Side-chain swaps in a minibinder against an armadillo repeat protein

The target was an armadillo repeat-containing domain-containing protein from Pierini, possibly a single domain of it: MFSSLSYLKKHTPENGTDRESYLSVLVDEYLNSNSVDAKCQVLANLANFAYDPINYVFIRDVGVYDIFLYVIKNEANSQLLHFAAAGICNLCSDPLNVDYLMKHDGVKPLENLLTSTHSETVADVITTFIQIYNNTSISNDSQRPRKSHEQDAVKQVSLHCSQ

The starting design was a 75-residue minibinder: MSIRRRMRRLRRLIERVERMVERRRDRGDGDDADDFFLFIMVRAWEILERFEDEDAKERLLEAILEAAEAFLRRR

Backbone model:
Amino acid sequence: MFSSLSYLKKHTPENGTDRESYLSVLVDEYLNSNSVDAKCQVLANLANFAYDPINYVFIRDVGVYDIFLYVIKNEANSQLLHFAAAGICNLCSDPLNVDYLMKHDGVKPLENLLTSTHSETVADVITTFIQIYNNTSISNDSQRPRKSHEQDAVKQVSLHCSQ
Amino acid sequence: MSIRRRMRRLRRLIERVERMVERRRDRGDGDDADDFFLFIMVRAWEILERFEDEDAKERLLEAILEAAEAFLRRR
């Protein structure tokens, strides 16, 4: 299963059929697995696909992003949390994926991960927060109008910080 | 540049960020995004001080230095 990643990176069909089908298989494998070790292996692979922007539309469409969100909201296993946070961090270089995170209430579960003792998880969360800041606040010369859910998420985090 | 030198640089940049956020607040130009950015900087500093994983520390340090410098350039 994991050996196919190298092939997919070399071969990105114009219509994306092979890539979408492969990601769908990994989603099914994750959802049907009874083993935490198997879940971790699949999730690490999914998080690696989130590094390449060519995969973003498939990651949203076949439910990979939703798996990352479920993990940060519901799981306690530190490896699962690490890979989900890494996947989200990789995705959030794109404003559409920041919007997706905020629409699906992902900011608070990420904030809760800041107490983790796992350094890479915390680094990924902080990096994701920088990406949220950049995409909703000042990095854009055009000063695009903020959507209301973006302002709500920033406001909620800021209220916690004012402590 | 060494991690120790970059950590000292980051501390100085965070102090400048804090002063800029205060200045903007005093002028009535401050907003929740300024407070969020300062939160990010302070939490990243606290975390970097306790990191033992050199690779994670290196990656976070580079990202935070770049973010602080960009914030200060925008004025």

The site lay mainly on target helices, with a hydrophobic stretch (L114, V122, I126, F129, I130, Y133) bordered by acidic residues (E111, E120, D124). The binder faced it with helices 2 and 3 and the loop between them. Below, every residue numbered above 100 belongs to the target, and all others to the binder. Each round altered the baseline, the best design so far. All structures and outcomes were predictions from a structural model, plausible but never verified by experiment.

Round 1. The swap under test was I40W, and the result was predicted to be a far looser binder than the baseline. I40, in helix 2, had rested against the target's F129 and I130. The variant could not be placed reliably, so its contacts were unknown, but the large indole ring probably did not fit the space that isoleucine had filled. I40 was retained.

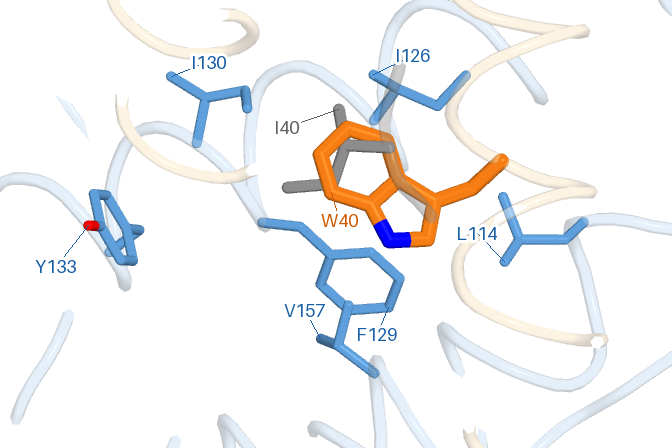
I40W is shown near F129, I130 and Y133, with the old side chain gray, the new one orange and the target's residues blue. Throughout, dashed lines are the polar contacts of just the one model drawn; only those that persist from model to model count as bonds in the text.

Round 2. The R59M variant performed on par with the baseline in the model. R59, in helix 3, had formed a salt bridge with the target's E120, whereas the uncharged methionine found no lasting partner. The bridge apparently contributed little, as is common where water competes for charged groups. The baseline stood.

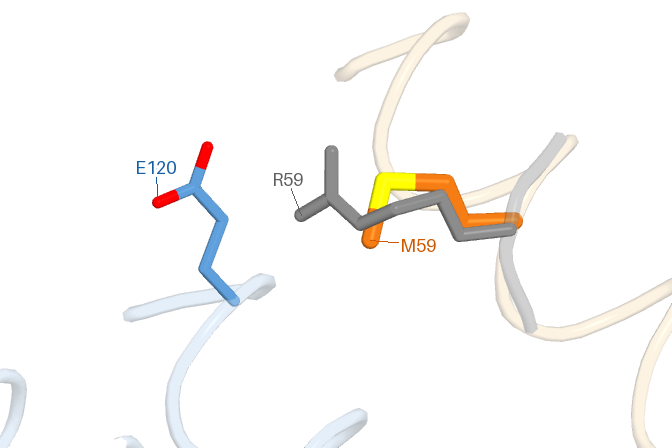
R59M is shown with the target's E120.

Round 3. Between the baseline and a variant carrying F51Y, L60K and A63L, the better predicted binder was the baseline, by far. Loop residue 51 moved from the target's S119 to E120 and A123. In helix 3, K60 gave up leucine's contact with I126 for a salt bridge to D124 and a hydrogen bond to T127, which L63 also touched. The binder repositioned, parting F39 from F129 and I40 from I130. The new polar bonds seemingly did not repay the lost packing, and the swaps were dropped.

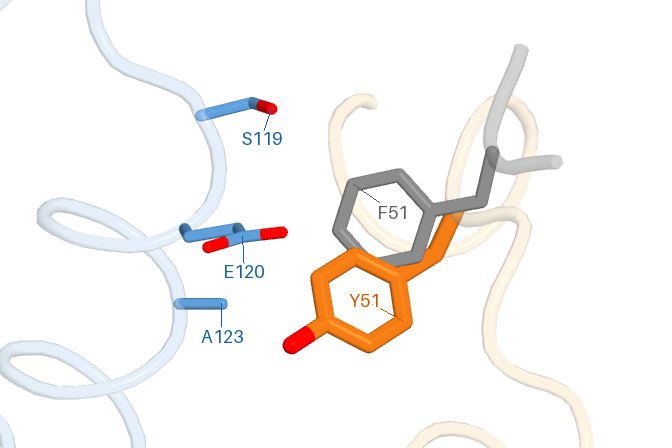
F51Y is shown with the target's S119, E120 and A123.

Round 4. With F36I, A63L and R74N, predicted association deteriorated sharply. F36, in helix 2, had nestled among the target's F129, I132, Y133 and V157; isoleucine merely grazed E111 and K147. L63 reached T127 and I130, but N74, in helix 3, lost arginine's contact with I138. The binder moved, again separating F39 from F129 and I40 from I130. Removal of the ring at 36 was a plausible cause, though it was not isolated. None was kept.

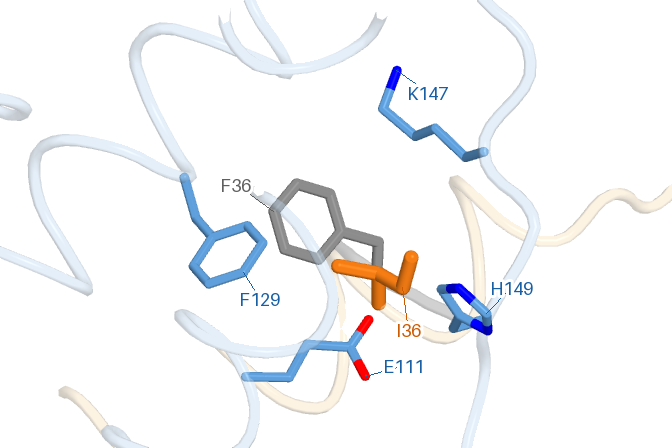
F36I is shown near the target's E111, F129 and K147, with the old binder laid onto the new pose.

Round 5. The swaps F39M, R43N and A44V, all in helix 2, gave a much looser predicted binder than the baseline. M39 kept phenylalanine's contact with the target's C161 but lost F129. N43 only brushed L114, against which arginine had lain, while V44 met I126 more fully than alanine had. That gain apparently could not offset the losses, and the baseline remained.

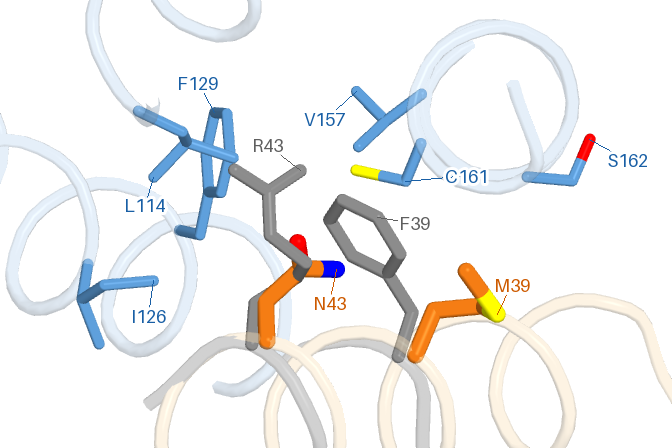
F39M and R43N are shown with the target's L114, I126, F129 and C161.

Round 6. Against the target, the variant with F39L, L60F and R74Q was predicted to perform far worse than the baseline. Like methionine, leucine at 39 touched C161 but missed F129. F60 met the same A123 and I126 as leucine had, and Q74 left I138 to skim Y133. The binder shifted and F36 lost I132. The swaps were discarded, with a hint that position 39 needed a ring to reach F129.

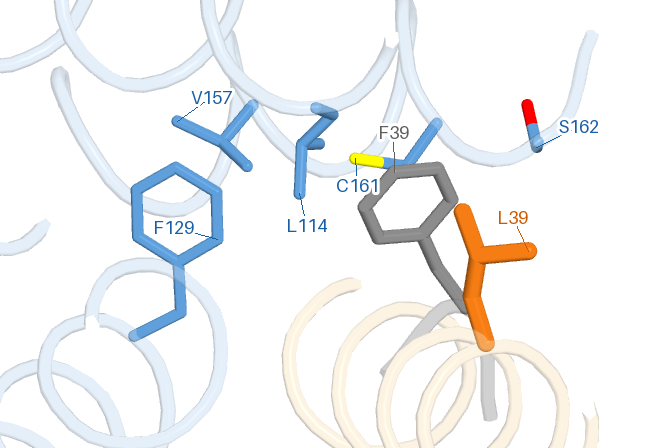
F39L is shown with the target's L114, F129 and C161.

Round 7. Of the baseline and a variant carrying F39Y, I47K and L60V, the better predicted binder was the variant. Y39 kept a ring against the target's F129 and added a hydrogen bond to E111. K47, in helix 2, preserved isoleucine's contacts with V122 and I126, reached L114 and hydrogen-bonded to its backbone. The smaller V60 still met A123 and I126. As the binder resettled, A44 gained I126 and R59 added a salt bridge to D124. Tyrosine and lysine can each combine hydrophobic packing with a polar tip, which may explain the gain, but no single swap could be credited. All three entered the baseline.

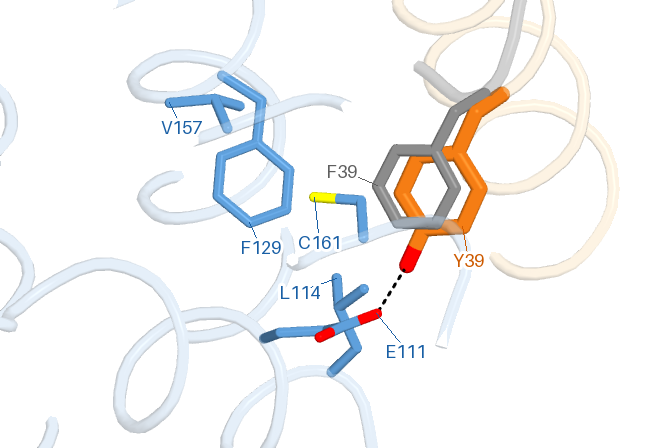
F39Y is shown with the target's E111, L114 and F129.

Round 8. With D53L, A56Y and A63I, modelled association fell steeply. L53, in the loop, removed a negative charge near the target's E120 and touched S119. In helix 3, Y56 traded alanine's S119 contact for a hydrogen bond to E120, and I63 settled against I130. However, the binder moved, and Y39 lost F129, K47 lost I126 and F51 lost V122. The added bulk may have levered it off these partners. The swaps were set aside.

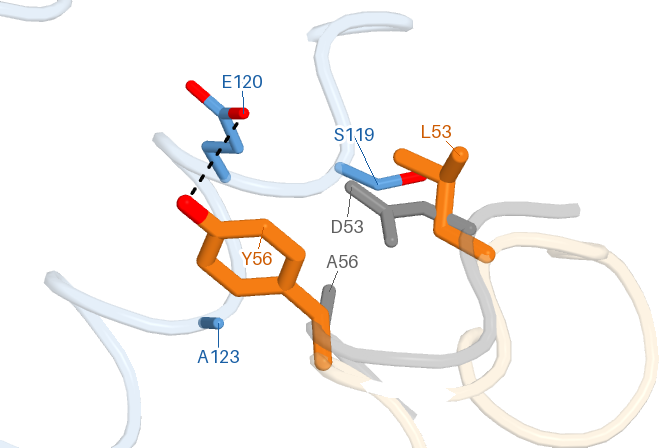
A56Y and D53L are shown with the target's S119, E120 and A123.

Round 9. The single swap R43T yielded a binder predicted to be tighter than the baseline. Threonine lay against the target's L114 just as arginine had, so the contacts did not explain the gain. Perhaps a compact, branched side chain suited this spot better than a long, charged one; the small but polar asparagine had been tried only alongside other swaps. T43 was carried forward.

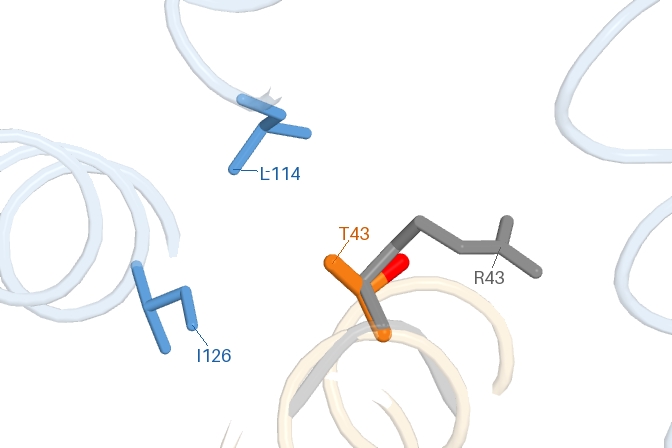
R43T is shown with the target's L114 and I126, with the old binder laid onto the new pose.

Round 10. The variant with V42A, A56Q and I64K fared far worse than the baseline in the model, which found no dependable placement for it. V42, in helix 2, had made no persistent target contact, but A56 had sat against S119 and E120, and I64, in helix 3, against I130. Crowding at 56 or a charge against hydrophobic I130 could have been responsible. The baseline was unchanged.

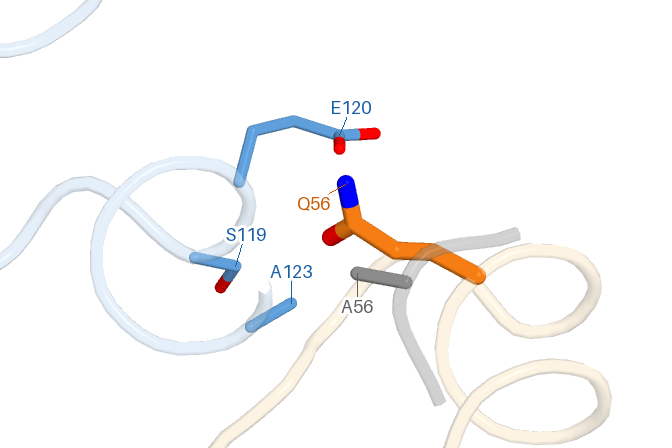
A56Q is shown near the target's S119, E120 and A123, with the variant laid onto the earlier design's pose.

Round 11. Between the baseline and the T43Y variant, the baseline was by far the better predicted binder. Y43 still touched the target's L114 and hydrogen-bonded to its backbone, but K47 lost its own bond there, and Y39 lost both E111 and F129. The large ring seemed to displace its neighbors one helical turn away on either side. Threonine stayed.

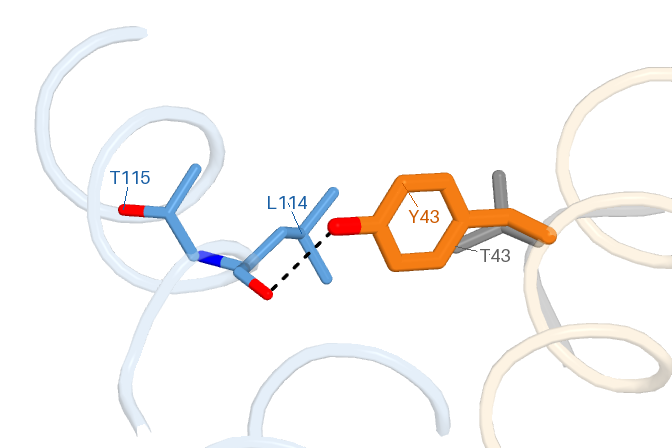
T43Y is shown with the target's L114 and T115, with the old binder laid onto the new pose.

Round 12. With E18L, D32Y and A44M, predicted association weakened greatly. Neither E18, in helix 1, nor D32, in helix 2, had held the target in the baseline. L18 now grazed V154, while Y32 lay against R144 and K147 and made a backbone hydrogen bond to R144. M44 touched I126 as alanine had, but Y39 lost F129. Peripheral gains apparently did not replace that contact, and none of the swaps was adopted.

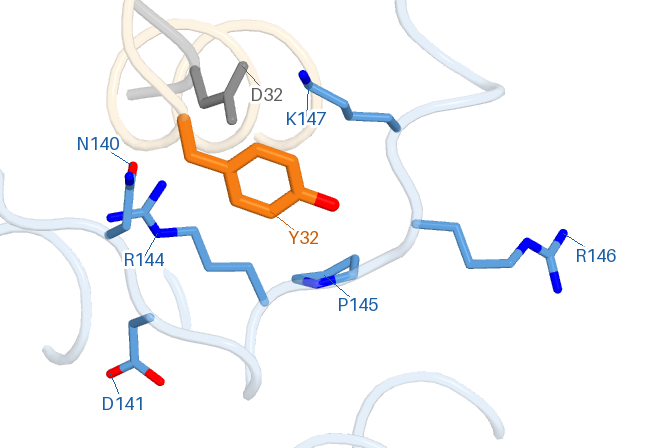
D32Y is shown with the target's R144, R146 and K147.

Round 13. The combination of F37A, Y39H and V42A was computed to bind much more loosely than the baseline. A37, in helix 2, still touched the target's Y133, though with far less surface to offer, and position 42 remained out of contact. H39 kept the hydrogen bond to E111 but not the contact with F129, and the binder shifted. The hydrogen bond was seemingly not enough once both larger rings were gone. The baseline held.

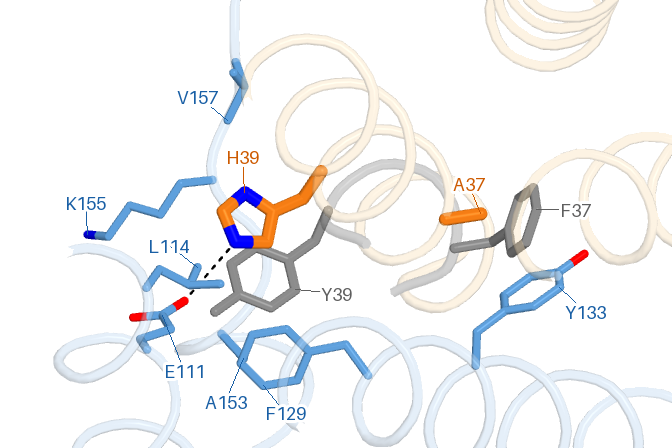
Y39H and F37A are shown with the target's E111, F129 and Y133.

Round 14. The F36Y variant was predicted to perform worse than the baseline. Tyrosine kept the contacts with the target's F129, I132 and Y133, added V157 and hydrogen-bonded to the backbone of F129. These contacts did not account for the decline, although burying a hydroxyl among hydrophobic residues may have cost more than the bond returned. F36 was kept.

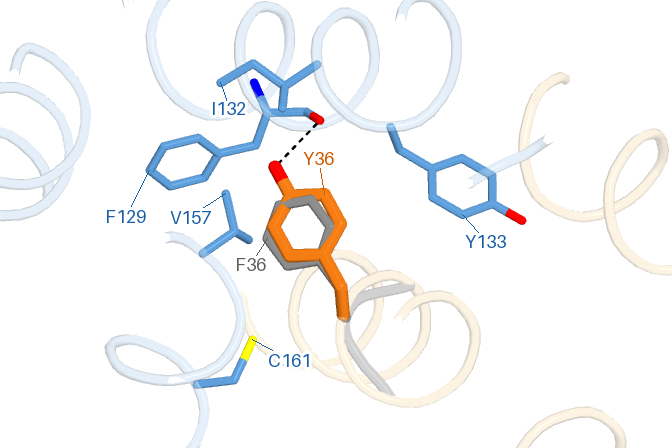
F36Y is shown with the target's F129, I132, Y133 and V157, with the old binder laid onto the new pose.

Round 15. Of the baseline and a variant carrying F37M, Y39W and F51L, neither was the better predicted binder. M37 maintained contact with the target's Y133. W39 lost the hydrogen bond to E111 but spread across E111, L114, F129 and E150. L51 kept S119 and V122 while releasing A123, and A33 gained I138. These hydrophobic replacements appeared to preserve the essential packing, but with no advantage they were not taken up.

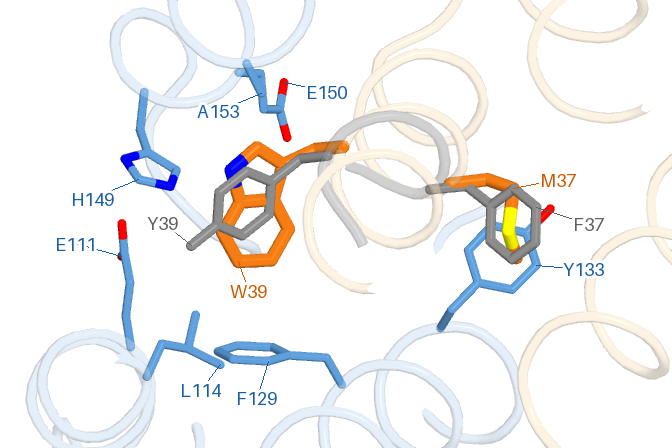
Y39W and F37M are shown with the target's E111, L114, F129 and Y133.

Round 16. With R25L, A33V and A44L, the expected association deteriorated severely. Position 25, in helix 1, stayed clear of the target. V33, in helix 2, pressed against Y133 and S137, which alanine had only skimmed, and L44 still met I126. Yet Y39 lost F129, K47 lost I126 and A56 lost S119. Enlarging the two alanines may have wedged the surfaces apart, and the variant was abandoned.

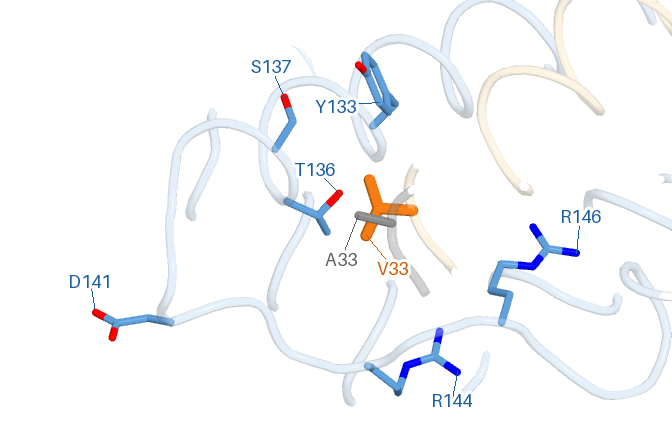
A33V is shown with the target's Y133, T136 and S137.

Round 17. The swaps R25Y, Y39L and F71Y produced a looser predicted binder than the baseline. Position 25 again made no contact, and Y71, in helix 3, lay against the target's Y133 as phenylalanine had. L39 lost both E111 and F129 and only brushed V157, making it the likeliest cause, though not a proven one. The swaps were not retained.

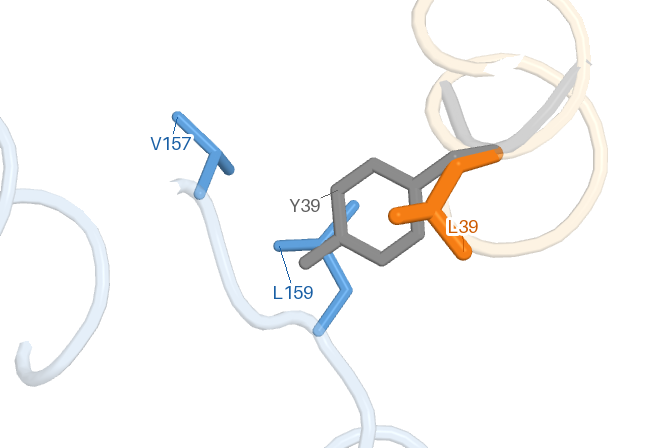
Y39L is shown with the target's V157 and L159, with the old binder laid onto the new pose.

The best design was the baseline established in round 9, which carried F39Y, R43T, I47K and L60V. It was predicted to bind far better than the start, with a confidently modelled interface.

Its sequence was: MSIRRRMRRLRRLIERVERMVERRRDRGDGDDADDFFLYIMVTAWEKLERFEDEDAKERVLEAILEAAEAFLRRR

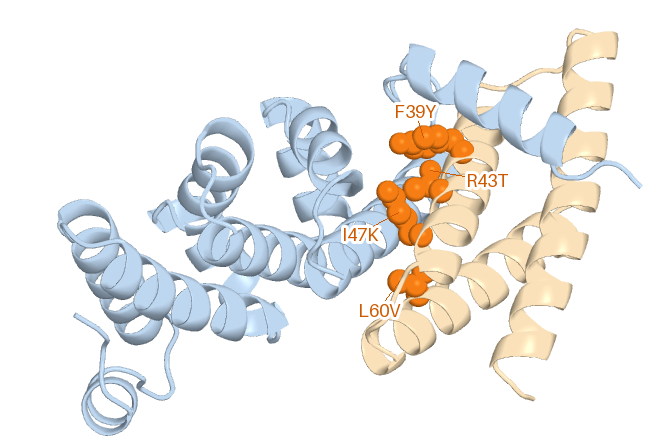
The whole final complex is shown with the target pale blue, the binder pale orange and the side chains that differ from the start as orange spheres.

For this target, the predictions favored close hydrophobic packing around F129, I130 and Y133. That meant phenylalanine at binder position 36, isoleucine at 40 and a sizeable aromatic ring at 39, where tyrosine could also hydrogen-bond to E111. Every variant in which residue 39 lost F129 was predicted to bind less well. Near L114, V122 and I126, the predictions favored a compact threonine at 43 and, as part of a combined change, lysine at 47 and valine at 60. Hydrophobic residues at 37, 51, 64 and 71 completed the surface, with some latitude at 37 and 51, while the salt bridge from 59 looked dispensable in the starting design.

The predictions argued against large rings at 40 and 43 and a hydroxyl at 36. Less certainly, because the swaps came in groups, they disfavored enlarging the alanines at 33, 44, 56 and 63 or placing a charge at 60 or 64. New hydrogen bonds and peripheral contacts were of little predicted use when they came at the expense of the central packing.